# Side-chain requirements of a minibinder for a transposon-transfer assisting protein

The target was a transposon-transfer assisting protein from Bacillota.

Target sequence: MMDLAMNFDADECLVTAMFDKGNRNDTMEAIDHIIPFLKGDADMIGLVCNTIRKLFCMSDEGYEVFLMDLEEYKMELEEEEEE

Starting minibinder: SEKEELRRRAERLANGLRNAAILLASRLDPGLDPKEFERIISDPKTTQEEVDKLADKIVKNAKDPEKSKKLLLDIINIHRLALKWKRALERSMQ

All structures and outcomes were computed, and none was confirmed by experiment.

## The hydrophobic surface from target M18 to F37

Trial 1 combined L13M and L24Y, both in helix 1 of the binder. The predicted grip on the target neither tightened nor loosened relative to the starting design, which remained the reference. Binder L13 had lain against target L14, M18 and M44, and methionine kept M18 and M44 while exchanging L14 for V15. Tyrosine at position 24 met target F37 as leucine had, and binder L17 lost its contact with target F19. Both replacements offered broad nonpolar surfaces, which may explain why the pair was tolerated.

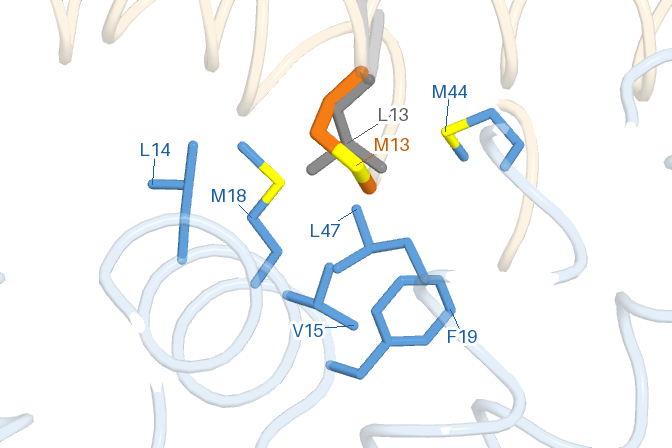
Binder mutation L13M, with the old side chain in gray, the new one in orange, and target L14, V15, M18, F19, M44 and L47 in blue. In every panel, a dashed line is a polar contact in that particular model; the text follows the consensus of the predictions, so the two can differ.

Trial 2 introduced I75L in helix 4, and the variant underperformed the reference in predicted binding. Binder I75 had rested against target I34, but the variant could not be placed reliably on the target. Leucine has the same mass as isoleucine and branches one carbon farther from the backbone, so the site appeared sensitive to shape.

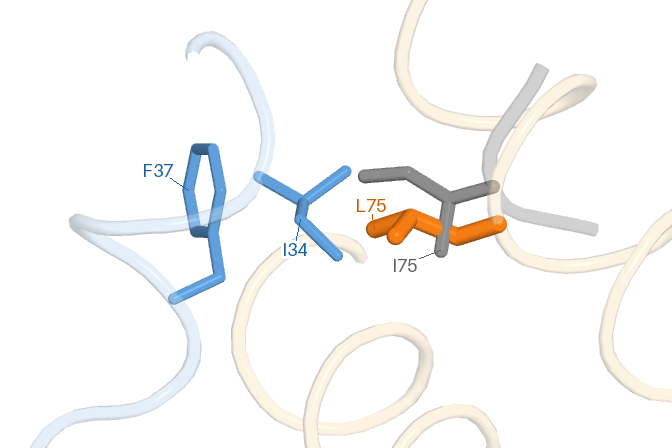
Binder mutation I75L beside target I34 and F37.

Carrying A20Y in helix 1, the binder of trial 3 was predicted to attach less firmly. The methyl group of binder A20 had sat against target F37, and no dependable arrangement emerged for the tyrosine variant. Although aromatic rings often pair well, there was probably too little room here for another.

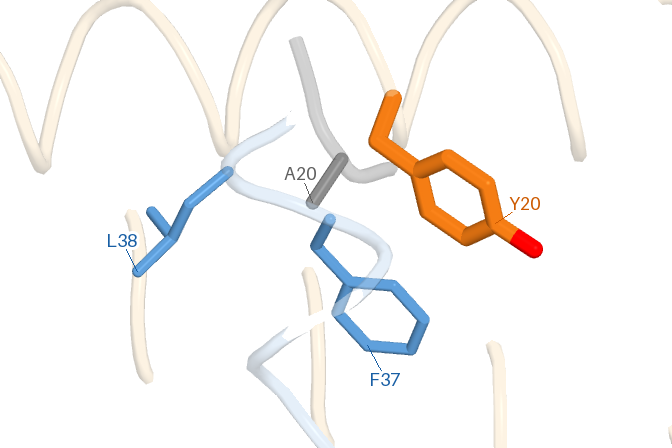
Binder mutation A20Y beside target F37 and L38.

Trial 4 tested A20I at the same position, and the computed verdict was far worse. The bound geometry was again uncertain, leaving it unknown what replaced the contact between alanine and target F37. Isoleucine is smaller than tyrosine yet cost more, so volume alone did not account for the results. Its branch next to the backbone may have been especially hard to fit into a narrow gap.

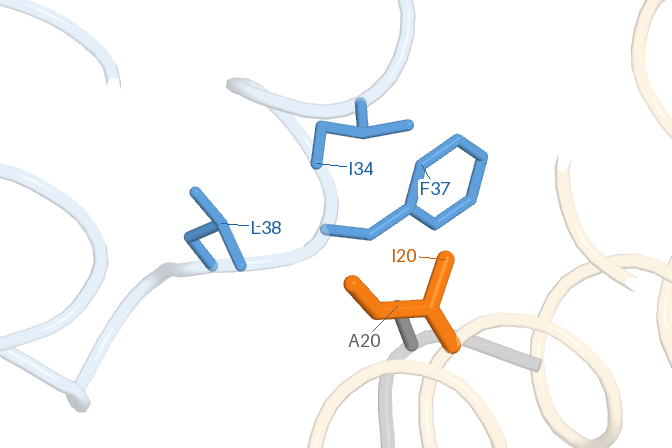
Binder mutation A20I with target I34, F37 and L38.

## The rim at target K21 and F37

Trial 5 placed D74P in helix 4, and the modelled grip loosened sharply. Binder D74 had formed a salt bridge with target K21, whereas the variant had no well-defined binding mode. Proline carries no charge and lacks the backbone hydrogen needed for regular helical hydrogen bonding. Both the missing charge and a distorted helix could have contributed.

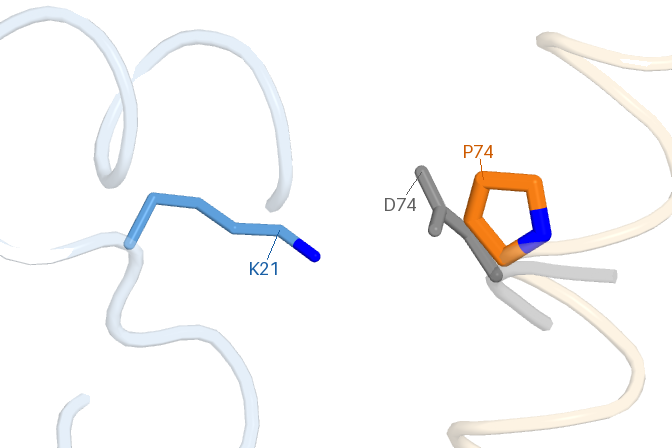
Binder mutation D74P near target K21.

In trial 6, the L24K variant fell short of the reference in predicted binding. Binder L24, in helix 1, had covered part of target F37, and the lysine variant could not be positioned with confidence. Together with the tolerance of tyrosine in trial 1, this suggested that the target ring preferred an uncharged, largely nonpolar neighbor at position 24.

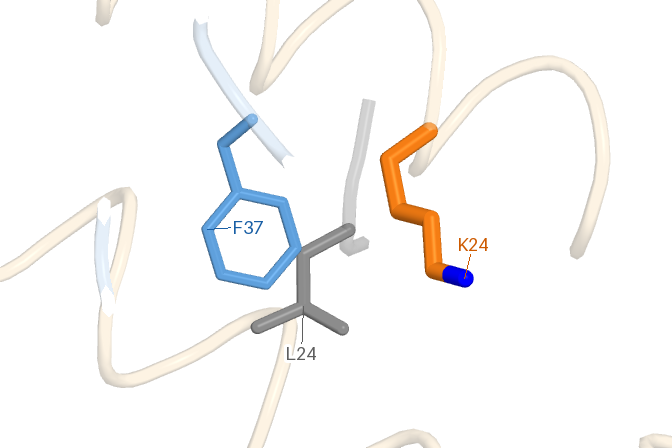
Binder mutation L24K beside target F37.

With K3R and L24K together, the binder of trial 7 was expected to attach less firmly than the reference. Binder K3, early in helix 1, had made a salt bridge with target E80, while binder L24 had met target F37. Arginine preserved the positive charge, but the complex was too uncertain to show whether the bridge survived. The result resembled that of L24K alone, with no sign of rescue by K3R.

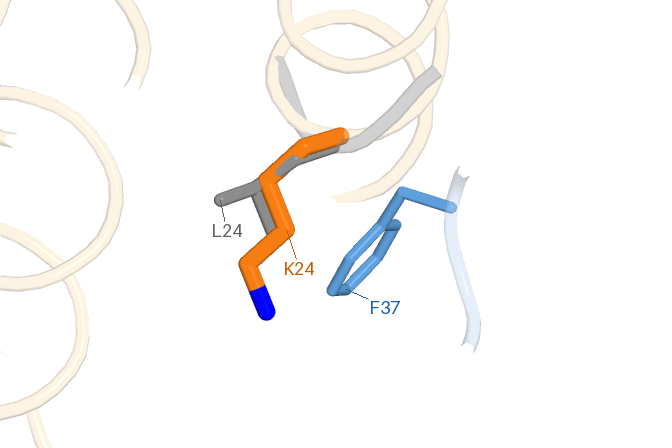
Binder mutation L24K near target F37, with the double variant superimposed on the earlier design's pose.

## The center around target M18 and F19

Trial 8 made the mutation I78L in helix 4, and predicted binding was much worse. Binder I78 had contacted target M18 and F19, and the leucine variant yielded no trustworthy complex. So large a penalty for rearranging the same atoms suggested a confined site, poorly able to accept branching farther from the helix.

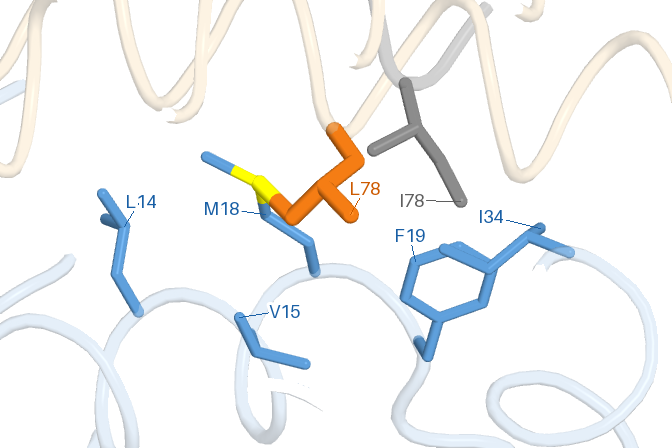
Binder mutation I78L among target L14, V15, M18, F19 and I34.

Trial 9 paired L17F in helix 1 with A88G in helix 4, and the predicted grip tightened. Binder L17 had reached only target F19, whereas phenylalanine also reached I34 and M44. Binder A88 had leaned on target E81, while glycine only grazed E80 and E81. Elsewhere, binder L13 gained target V15, and binder R91 settled against target E81 and hydrogen-bonded to its backbone.

The larger ring plausibly filled a hydrophobic hollow, but neither mutation was tested alone, so the gain belonged to the pair. Both were carried forward in the new reference.

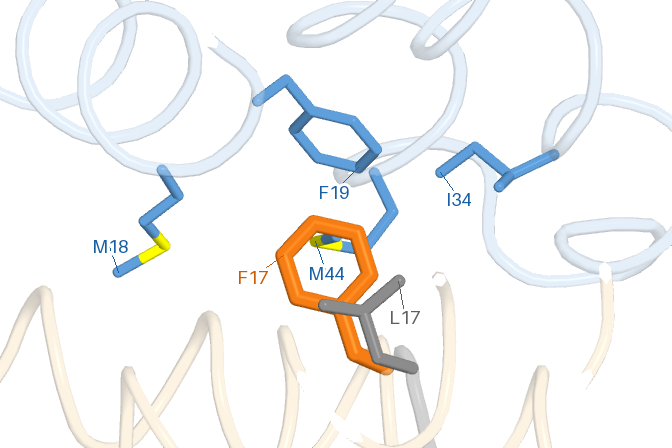
Binder mutation L17F among target M18, F19, I34 and M44.

## The flanks at target D11 and L77

Trial 10 combined R9Y and A20Q in helix 1, and the variant lagged far behind the reference in modelled binding. Binder R9 had touched target A10 and D11 and formed a salt bridge with the latter, while binder A20 had faced target F37. The new contacts could not be established. Loss of the charge pair and crowding at position 20 were both plausible causes, and the trial did not separate them.

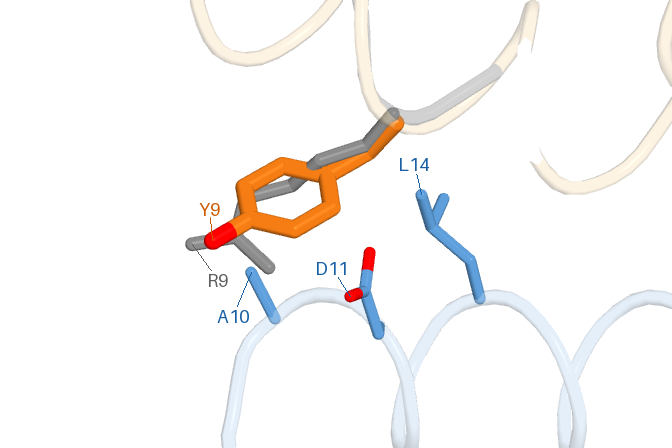
Binder mutation R9Y near target A10, D11 and L14, with the variant overlaid on the earlier design's pose.

Carrying W85S in helix 4, the binder of trial 11 was predicted to attach about as firmly as the reference, which was retained. Binder W85 had spanned target L14, M18 and L77, whereas serine scarcely reached L77. Binder L13 shifted from target V15 to D11, and binder F17 and L71 gained target V15 and I34, respectively. Binder K3 lost its bridge to target E80, and binder R9 lost target A10. The gains may have offset the losses, but the contacts did not clearly explain why so large a side chain was dispensable.

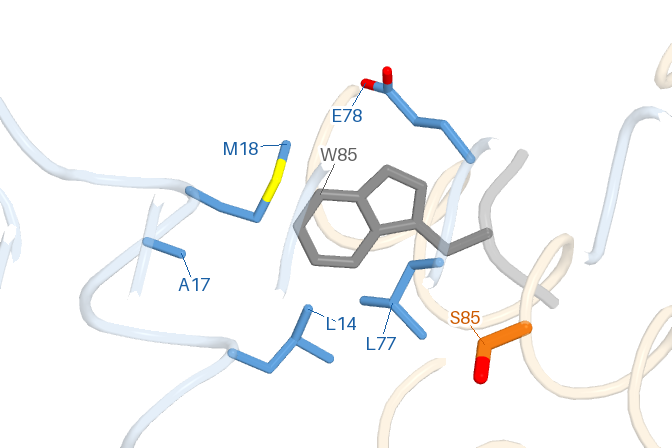
Binder mutation W85S with target L14, A17, M18, L77 and E78.

Trial 12 introduced R12Q in helix 1, and the prediction was, in a word, worse. In the reference, binder R12 formed a salt bridge with target D11, while glutamine only brushed target D43 and M44. Binder R27, A82 and L89 also lost their respective contacts with target F37, M18 and L77. Glutamine is polar but neutral, so the result suggested that positive charge mattered beside this acidic part of the target.

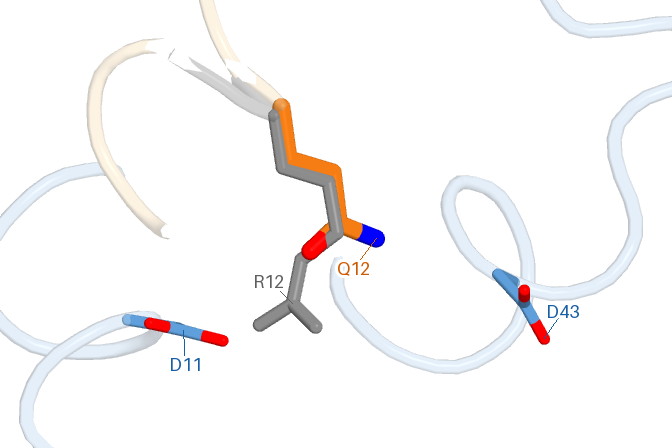
Binder mutation R12Q near target D11 and D43.

## The patch at target L14, M18 and F19

Trial 13 tested I78A in helix 4, and the computed grip tightened greatly. Alanine still contacted target M18 and F19, as isoleucine had. Binder F17 gained target M18, binder L71 gained target I34, and binder L6 met target Y73, while binder R9 and A82 lost target A10 and M18, respectively.

Read alongside the large penalty for leucine in trial 8, this suggested that position 78 had little room and that a methyl group let neighboring residues seat better. The strong tendency of alanine to form helices may also have helped. I78A joined L17F and A88G in the reference.

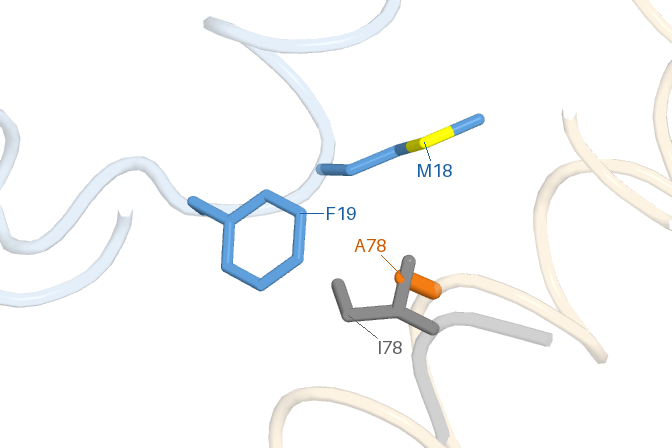
Binder mutation I78A beside target M18 and F19.

Trial 14 combined L13F and R27I in helix 1, and the variant roughly matched the reference in predicted binding. Phenylalanine kept the contacts of leucine with target L14, V15, M18 and M44 and added D11 and L47. Isoleucine met target F37 as arginine had. Binder W85 lost target M18 but touched and hydrogen-bonded to target E76, and binder L6 and L89 lost target Y73 and L77, respectively. Wider contact at one site may have been balanced by losses at others, and neither mutation was kept.

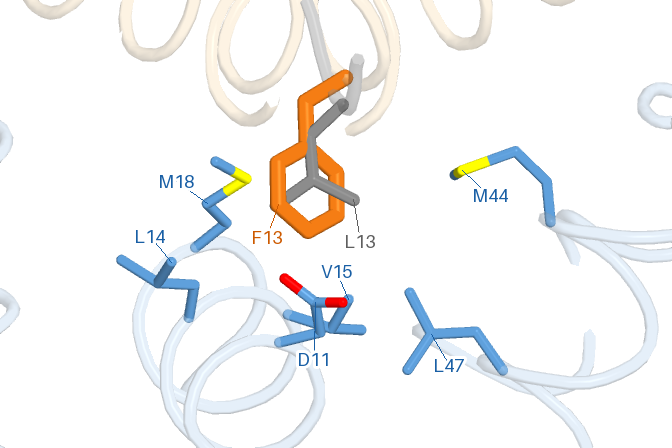
Binder mutation L13F among target D11, L14, V15, M18, M44 and L47.

With A10L in helix 1, the binder of trial 15 was expected to attach more firmly. Binder A10 had hardly reached target L14, whereas leucine nestled against it. Binder R9 also regained target A10, and binder L13 lost target M18. The longer nonpolar side chain probably closed a gap beside the target leucine, and A10L was added to the reference.

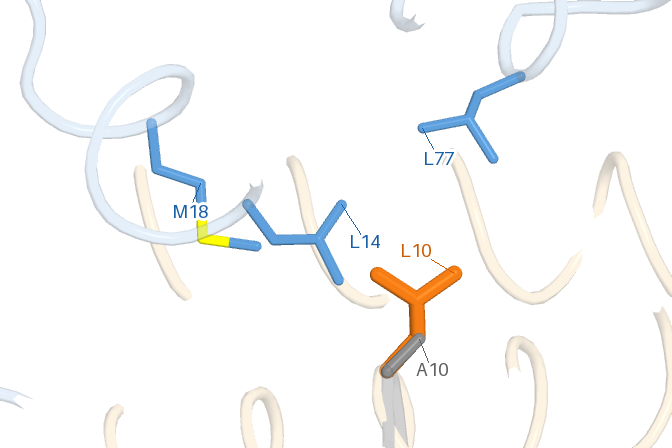
Binder mutation A10L with target L14, M18 and L77.

## The acidic tail at target E80

Trial 16 placed S92V near the end of helix 4, and its predicted effect was essentially neutral. Serine had made only marginal contact with target E80, and valine lay more fully against it. A nonpolar group probably had little to gain beside a charged loop residue, and the reference was unchanged.

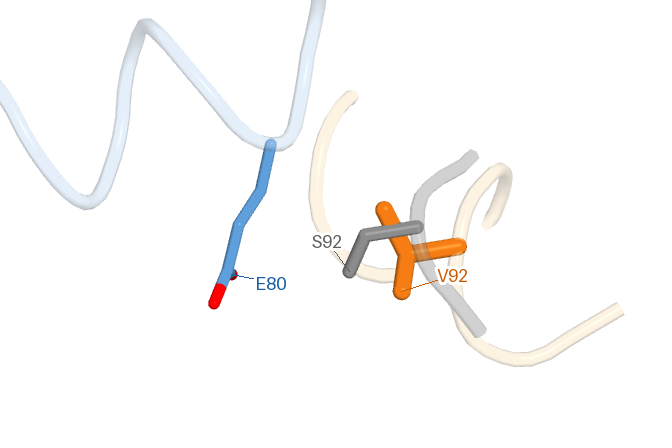
Binder mutation S92V beside target E80.

## The interface as a whole

The best design overall was that of trial 15, which carried A10L, L17F, I78A and A88G. Its interface was modelled with confidence, and its predicted binding was far better than that of the starting design.

Final sequence: SEKEELRRRLERLANGFRNAAILLASRLDPGLDPKEFERIISDPKTTQEEVDKLADKIVKNAKDPEKSKKLLLDIINAHRLALKWKRGLERSMQ

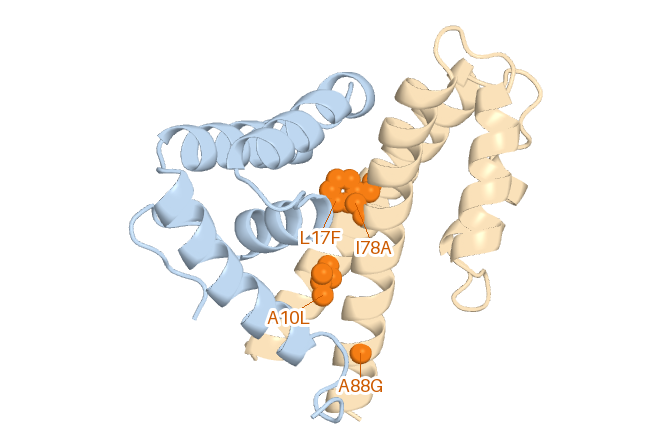
The whole final complex, with the target in pale blue, the binder in pale orange, and side chains that differ from the start as orange spheres.

The predictions favored a binder whose helices 1 and 4 covered the target's hydrophobic surface with side chains sized to each site. Leucine suited binder position 10, opposite target L14. Phenylalanine at binder position 17 spanned target M18, F19, I34 and M44, although its benefit was seen only together with A88G. Alanine was preferred at binder position 20, against target F37, and at position 78, against target M18 and F19. Binder position 75 favored isoleucine over leucine beside target I34, and position 24 favored an uncharged, largely nonpolar side chain beside target F37.

Around this center, the favored design paired opposite charges. Binder R9 and R12 met target D11, binder D74 met target K21, and binder K3 and R91 met target E80 and E81, respectively. The clearest evidence for a role of charge came from binder position 12.

The predictions argued against bulkier residues at binder positions 20 and 78, lysine at 24, proline at 74 and removal of the charge at 12. The changes tested at binder positions 13, 27, 85 and 92, some only in pairs, made little difference. Predicted binding thus appeared to depend more on the fit of each side chain than on how much of the target it touched.